Designing an antibody Fv against Staphylococcaceae thiamine diphosphokinase

Target thiamine diphosphokinase: MKINVLLRETNVSLLSLNGDWAGVDKGALILLKSGIIPKYAFGDFDSVTETEFKVLKEQIEVEVVQSEKDYTDTELCLLSLVEAGYTEIDVYGAFGGRIDHELINIQLLQNEALRDVNIHLKDKQNDLSLLKSGKHGIMNEGFTYVSFIPLHEDTFLSLEGFKYDLTNEVVSPGKSLTVSNELKKEICNVTNSKDVLLIHSKDVLLIHSKDER

Starting heavy (HC) and light (LC) variable domains, each numbered sequentially: VH: DVQLQESGPSLVKPSQTLSLTCSVTGDSITSGNWSWIRKFPGNRLEYMGYVRSDGKTYYNPSLKSRISITRDTSKNQYYLDLNSVTTEDTATYYCANTYYGYWGQGTLVTVSA VL: DIVLTQSPATLSVTPGNSVSLSCRASQSISVFLHWYQQKSHESPRLLIKFATNLLSGIPSRFSGSGSGTDFTLSINSVETEDFGMYFCQQFATLPKTFGGGTKLEIK

Co-folded model of the target and the binder:
């Protein structure tokens, strides 16, 4: 079962994405305003007006779950969707804002209830996921760079088919050895002894315009 | 309507394997998480484990290597195997999808010599 | 494991009166708590999801409140069909766990 999640504004075109949606806080309202009726809405909705919240509850047929401050609204959403049976989750609007929220959302992928679910934090330039210890095949999906961010000391990493291959190399948090690599084959192999973050990234063409001020 | 029905033996001898079947109608076991839960004498409930929509499983660490949950999607059934049972495994066993509140009627399994 | 402590263990009530049942978690579980009813010789019946969300088809005399560690199930004007066991269940942290239950019985 797959679902898309919107946390907040994103640079990805929402209507170009197929499948079901869940919204977190303002993300639920953004989905509705875009012509997408989400199946679920989560959060404390403290940035949503009383009128907007009433409309949201009337439009969403499956479930509206209101949060408490002990958990992030993203955590509430992801744990609830896994409980509902979703095993593939694409999360949009996770980047660009308060950096502490961004880092907490990334860290959340290590949660015991979530680490076995295929969760990707995405925008137009980035695709971030947890790569569990083991062996993996990585495909070229139109990104320029691939980075492996160690989460634990003394992680053994092997990379085969990349611009910069590694053979059973020891990596630890705080080193930059495994960033901005590139895939040189259609399918490249990764072996990691402990969980790492997998980040696909690319530069976005920046167009500045003053005529729309 | 979604219906769950447990089936299997009501009496099992110590050291044997307890094997139960859950038959599901009205929904696909490839949608949602499908669980085994047991209720001991004295009304204590224990969440034993579940099979995910993709076929992967989670088991309560208290049951460790004794538990196995499998499924047959063509029959829309999932199964519990509990190895090396003792009298302490005497309980009413339920299959369930707790997110939607779907429960079977329960089946009492007694473990005795 | 998260321990859920339900109190009282037994609650005697005359039909028509209102009651509150308590569930306390050993650590915060946010709103990741369900309430179940189980009558004699029946399977558990899900009443409330996420501490406060009443399921479709459950009478409006049932309500849930609380978050974090302290949760309450309230029944306004208890009816004779309400007697039985009530359990809380958390799903914030694996393994999922249940409370010990409260028996609601006729006075």
């Amino acid at each position: 079962m797959k679902i898309n999640v919107l946390l907040r504004e994103t640079n990805v075109s929402l209507l170009s994405l197929n499948g079901d949606w869940a919204g977190v806080d303002k993300g639920a309202l953004i989905l509705l305003k875009s012509g997408i009726i989400p199946k679920y809405a989560f959060g404390d909705f403290d940035s949503v007006t009383e009128t907007e919240f009433k409309v949201l509850k009337e439009q969403i047929e499956v479930e509206v779950v209101q949060s408490e401050k002990d958990y992030t609204d993203t955590e509430l959403c992801l744990l609830s969707l896994v409980e509902a049976g979703y095993t593939e989750i694409d999360v949009y609007g996770a980047f660009g804002g308060r950096i502490d929220h961004e880092l907490i959302n990334i860290q959340l992928l290590q949660n015991e209830a979530l680490r076995d679910v295929n969760i990707h934090l995405k925008d137009k330039q980035n695709d971030l996921s947890l790569l569990k210890s083991g062996k993996h095949g990585i495909m070229n999906e139109g990104f320029t760079y691939v980075s492996f961010i160690p989460l634990h000391e003394d992680t053994f990493l092997s990379l085969e088919g990349f611009k910069y291959d590694l053979t059973n190399e020891v990596v630890s948090p705080g080193k930059s050895l495994t960033v901005s690599n590139e895939l040189k084959k259609e399918i490249c192999n990764v072996t990691n002894s402990k969980d790492v973050l997998l980040i696909h990234s690319k530069d976005v063409l920046l167009i500045h315009s003053k005529d729309e001020r | 309507d979604v219906q769950l029905q447990e089936s299997g033996p009501s009496l099992v001898k110590p050291s044997q394997t307890l094997s139960l079947t859950c038959s599901v109608t009205g929904d696909s076991i490839t949608s949602g998480n499908w669980s085994w839960i047991r209720k001991f004498p004295g009304n204590r409930l224990e969440y034993m484990g579940y099979v995910r929509s993709d076929g992967k499983t989670y088991y309560n660490p208290s049951l460790k290597s004794r538990i196995s949950i499998t499924r047959d999607t063509s029959k829309n059934q999932y199964y519990l195997d509990l190895n090396s049972v003792t009298t302490e495994d005497t309980a009413t066993y339920y299959c369930a999808n707790t997110y939607y509140g779907y429960w079977g009627q329960g089946t009492l399994v007694t473990v005795s010599a | 494991d998260i321990v859920l402590t339900q109190s009282p263990a037994t609650l005697s009530v005359t039909p028509g009166n209102s009651v509150s049942l308590s569930c306390r978690a050993s650590q915060s579980i946010s709103v990741f708590l369900h309430w179940y009813q189980q009558k004699s010789h029946e399977s558990p019946r899900l009443l409330i999801k996420f501490a406060t969300n009443l399921l479709s088809g459950i009478p409006s005399r049932f309500s849930g409140s609380g978050s974090g560690t302290d949760f309450t199930l309230s029944i306004n004007s208890v009816e004779t069909e309400d007697f039985g066991m009530y359990f809380c269940q958390q799903f914030a942290t694996l393994p999922k766990t249940f409370g010990g239950g409260t028996k609601l019985e006729i006075k």

All structures and binding effects here are computed predictions, with no experimental measurements behind them.

1. Do LC I29S and LC F50N together raise predicted binding? They don't; it stays about flat. LC S29 loses a faint touch on target Y71. LC F50 rests against target E63, V65 and S80, whereas the smaller N50 only grazes the last two, suggesting that the aromatic ring is dispensable. The starting sequence remains the working design.

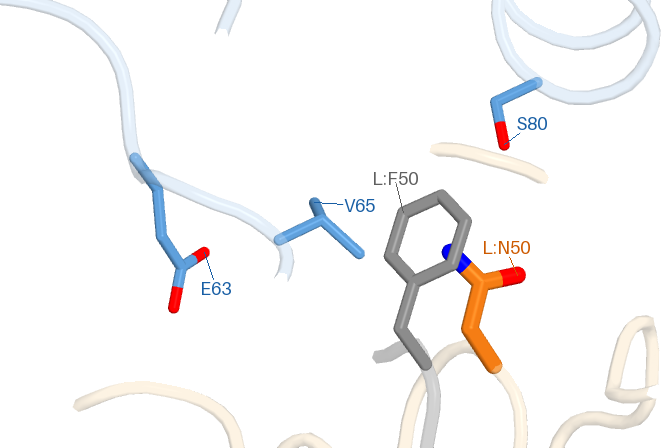
LC F50N beside target E63, V65 and S80, with the old side chain gray, the new one orange and target residues blue. Dashes in these pictures mark polar contacts in a single prediction; the discussion ignores those that don't recur across predictions.

2. If HC R52N is the only difference from the working design, does modelled binding remain the same? Yes, roughly. This CDR-H2 position still lies against target T87 but loses its hydrogen bond to the target D116 backbone, and HC S53 leaves target M1. A new hydrogen bond from HC D54 to target T87 may compensate. The change is not kept.

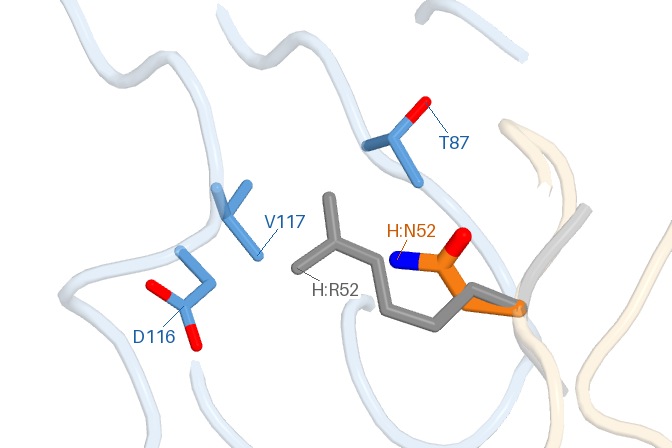
HC R52N with target T87, D116 and V117.

3. Does HC S53P sacrifice predicted binding strength? No, strength is about preserved. Proline cannot donate serine's hydrogen bond to the target G85 backbone, but it nestles against that residue and retains contact with target M1. The trade appears even, and the working design keeps serine.

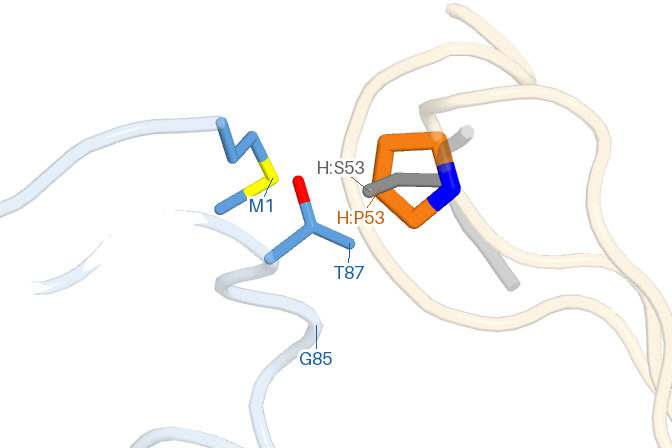
HC S53P with target M1, G85 and T87.

4. Is the LC I29P design expected to bind worse? No, about equally. Like serine earlier, proline at this CDR-L1 position gives up a glancing contact with target Y71, which seems to contribute little. Isoleucine stays.

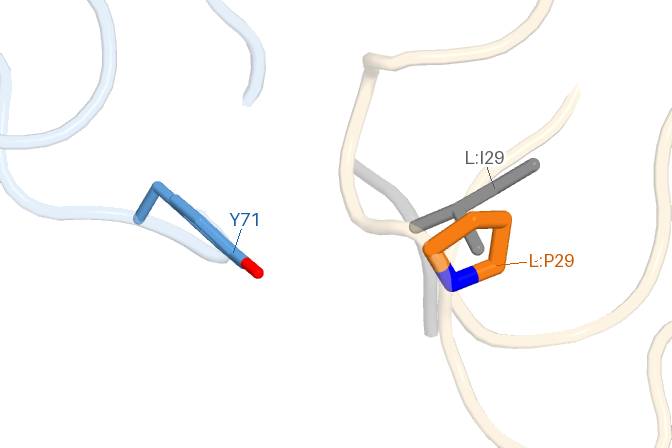
LC I29P near target Y71.

5. Is LC F91L neutral for predicted binding? No, it is strongly detrimental. Both side chains sit against target E83 from CDR-L3. Elsewhere, HC R52 loses its packing with target T87, while HC Y99 gains packing with target Y40 and LC K96 with target E83. These contacts do not explain so large a loss, though the flat ring may fill this space better than branched leucine. Phenylalanine stays.

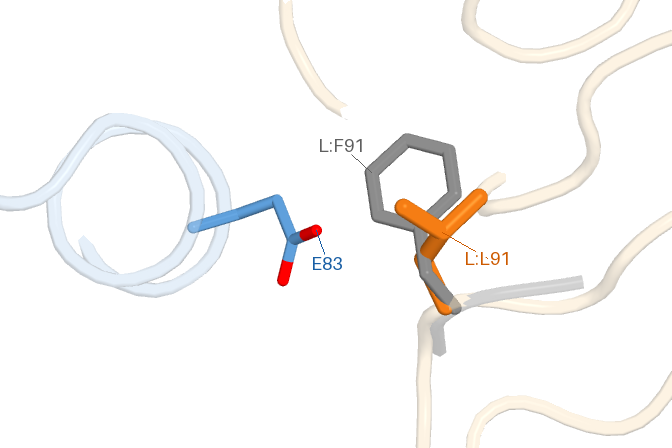
LC F91L beside target E83.

6. What do LC F50Q and LC L94T together do to computed affinity? They raise it. In CDR-L2, LC Q50 keeps contact with target V65, exchanges target E63 for L76, and hydrogen-bonds to target S80, which phenylalanine's ring cannot do. In CDR-L3, LC T94 gives up leucine's contact with target A113. HC Y99 also settles against target E63 and S80, and HC Y100 against target A84. Glutamine plausibly suits this partly polar patch, but neither change is tested alone. Both enter the working design.

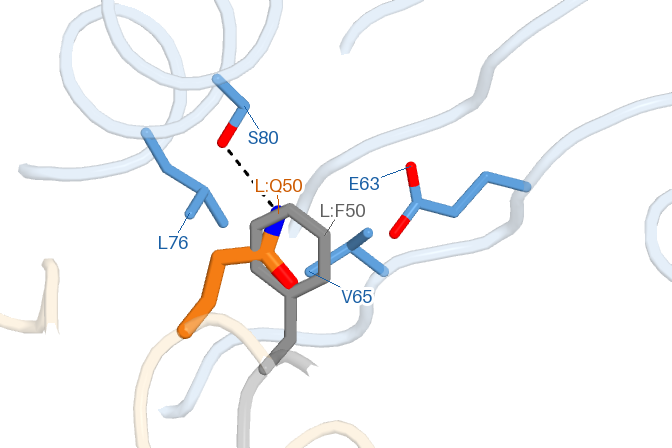
LC F50Q with target E63, V65, L76 and S80.

7. Does HC S31P raise modelled binding? It doesn't; it lowers it. Serine in CDR-H1 only brushes target M1, while proline makes fuller contact, so the contacts do not account for the decline. Proline's constrained backbone may suit the loop poorly. The change is dropped.

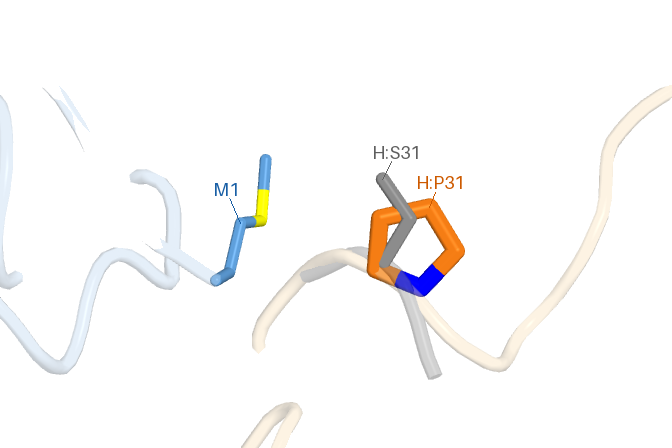
HC S31P beside target M1.

8. If HC N33Y and HC K56N are the only differences from the working design, does predicted binding remain the same? No, it falls sharply. HC N33 hydrogen-bonds to the backbone of target V82 and E83, and HC K56 forms a salt bridge with target D116, despite lying near target K132. The new design cannot be placed reliably on the target, so its contacts are unknown. Tyrosine may crowd a snug polar site, and asparagine lacks lysine's charge; either or both could be responsible. Neither is kept.

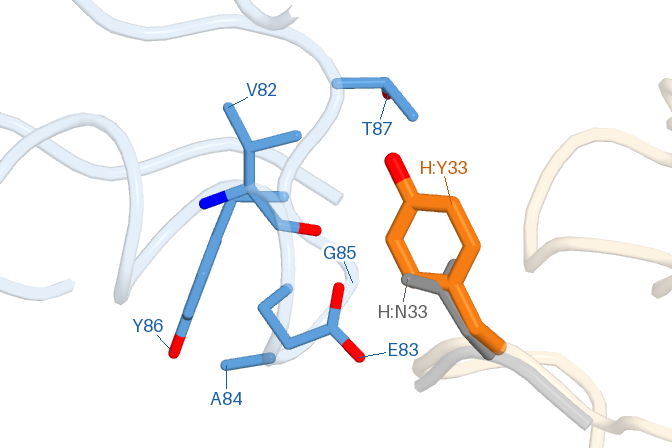
HC N33Y, overlaid on the working design's pose, with target V82, E83, A84, G85, Y86 and T87.

9. Does LC Q50E sacrifice computed binding strength? Yes, a great deal. Glutamate retains the hydrogen bond to target S80 but loses the packing with target V65 and L76 and brings a negative charge near target E63. The binder shifts, HC Y99 loses its hold on target E63, and HC Y100 leaves target A84. Because glutamine and glutamate are nearly the same shape, charge repulsion is the likely cause. Glutamine stays.

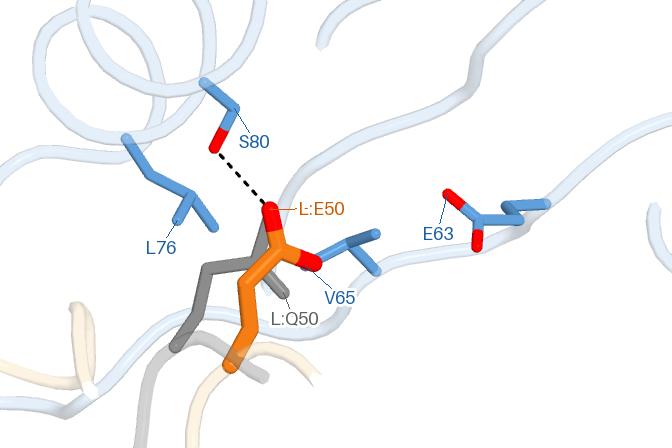
LC Q50E with target E63, V65, L76 and S80.

10. Is a design with LC V31E and LC A92I expected to bind worse? Yes, much worse. LC position 31 trades a faint contact with target L76 for faint ones with target S67 and E68, while LC position 92 skims target A113 before and after. HC Y99 and Y100 lose their packing with target E63 and A84, respectively. An acid near target E68 or added bulk in CDR-L3 could disturb the fit, but the two effects cannot be separated. Both changes are dropped.

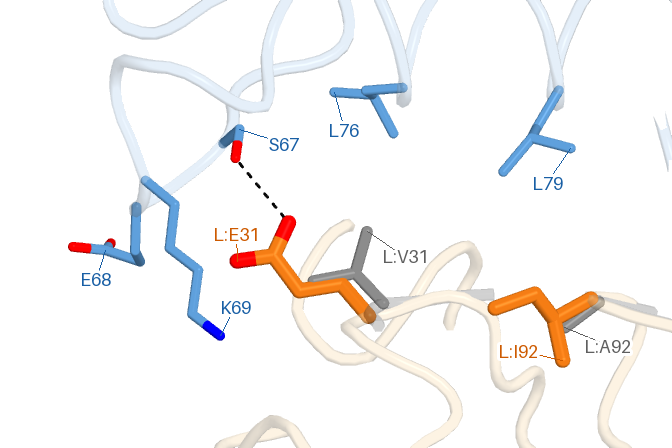
LC V31E and LC A92I with target S67, E68, K69, L76 and L79.

11. Is LC T52I neutral for modelled binding? No, it is beneficial. Threonine in CDR-L2 scarcely reaches target Q66, whereas isoleucine lies against both target Q66 and S67. Neighboring LC N53 also gains a hydrogen bond to the target Q66 backbone. The larger nonpolar side chain probably seats this loop more closely. The change joins the working design.

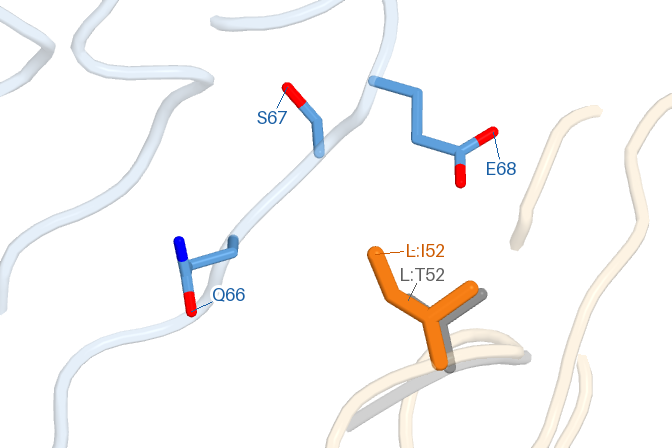
LC T52I with target Q66, S67 and E68.

12. What does LC K96Y do to predicted affinity? It lowers it. Lysine in CDR-L3 forms a salt bridge with target E83, which tyrosine hardly reaches. LC H34 gains a hydrogen bond and packing with that glutamate, and HC S53 bonds to the target M1 backbone, while LC I52 loses its packing with target Q66. The added contacts apparently cannot replace the charge pair. Lysine stays.

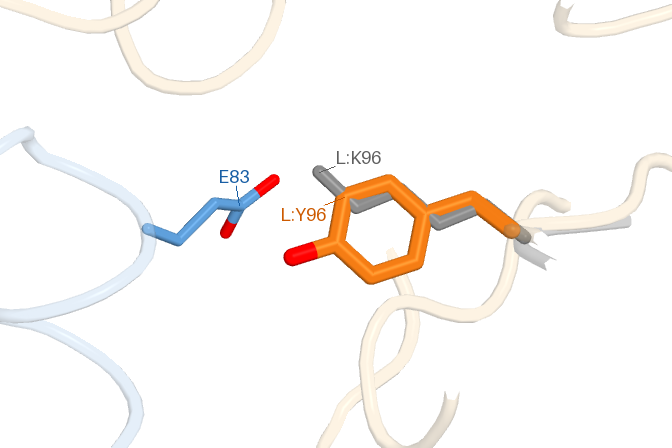
LC K96Y beside target E83.

13. Does HC R52E raise computed binding? It doesn't; it lowers it greatly. Contact with target T87 survives, but the hydrogen bond to the target D116 backbone disappears, as does LC I52's packing with target Q66. Asparagine loses the same bond at little cost in design 2, so the likelier problem is a negative charge near acidic target D116. Arginine stays.

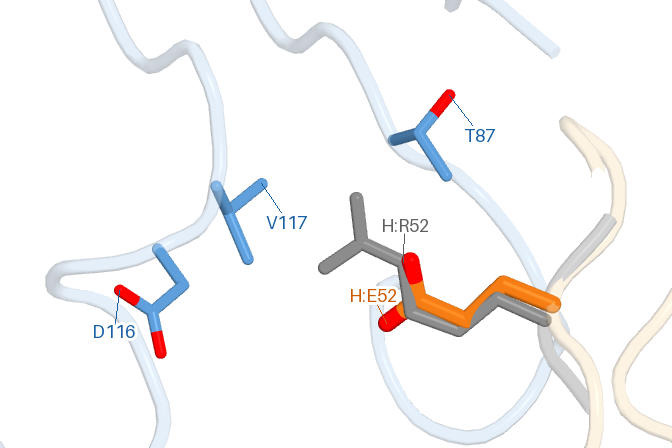
HC R52E with target T87, D116 and V117.

14. If LC P95L is the only difference from the working design, does predicted binding remain the same? No, it increases. Neither residue makes lasting contact with the target, but adjacent LC T94 now hydrogen-bonds to target E112 through both backbone and side chain. Removing proline may free CDR-L3 to adopt a shape that allows these bonds. The change is kept.

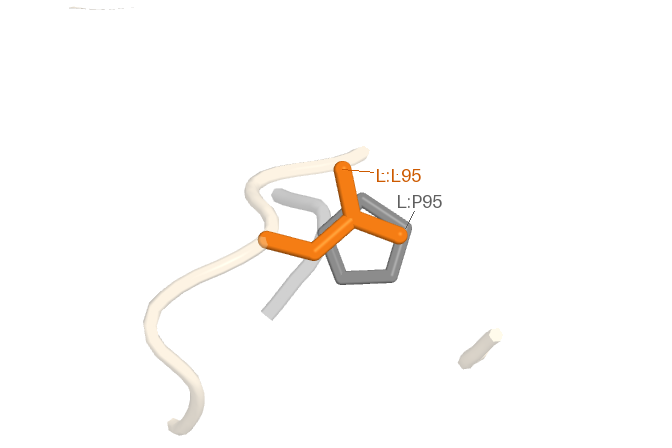
LC P95L, with no target residue close enough to be drawn.

The best design carries LC F50Q, T52I, L94T and P95L. It is predicted to bind far better than the start, with a confidently modelled interface.

Its sequence: VH: DVQLQESGPSLVKPSQTLSLTCSVTGDSITSGNWSWIRKFPGNRLEYMGYVRSDGKTYYNPSLKSRISITRDTSKNQYYLDLNSVTTEDTATYYCANTYYGYWGQGTLVTVSA VL: DIVLTQSPATLSVTPGNSVSLSCRASQSISVFLHWYQQKSHESPRLLIKQAINLLSGIPSRFSGSGSGTDFTLSINSVETEDFGMYFCQQFATTLKTFGGGTKLEIK

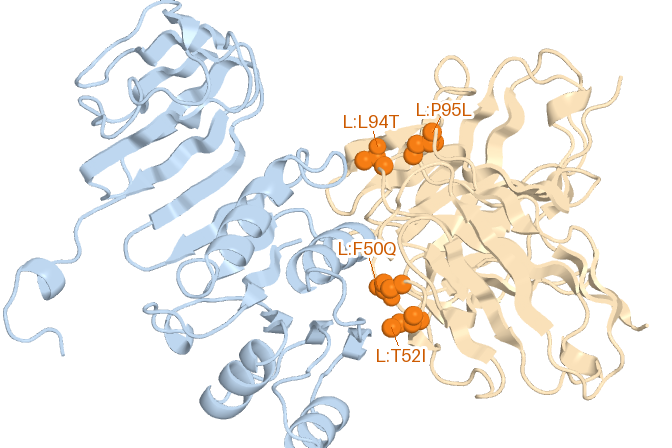
The whole final complex, with the target pale blue, the binder pale orange and side chains that differ from the start as orange spheres.

The predictions favor a binder that meets target E83 with an aromatic ring at LC 91, a positive charge at LC 96 and packing from HC Y99. HC Y99 and LC K49 also engage target E63, while HC Y100 rests on target A84. The small polar HC N33 and positive HC K56 look worth preserving, although they are only tested together.

Around this core, the favored combination is a neutral amide at LC 50 that reaches target S80, a nonpolar side chain at LC 52, and leucine instead of proline at LC 95, beside a hydroxyl at LC 94 that bonds to target E112. The predictions discourage proline at HC 31 and, especially, acidic side chains at LC 50 and HC 52, which face target E63 and D116.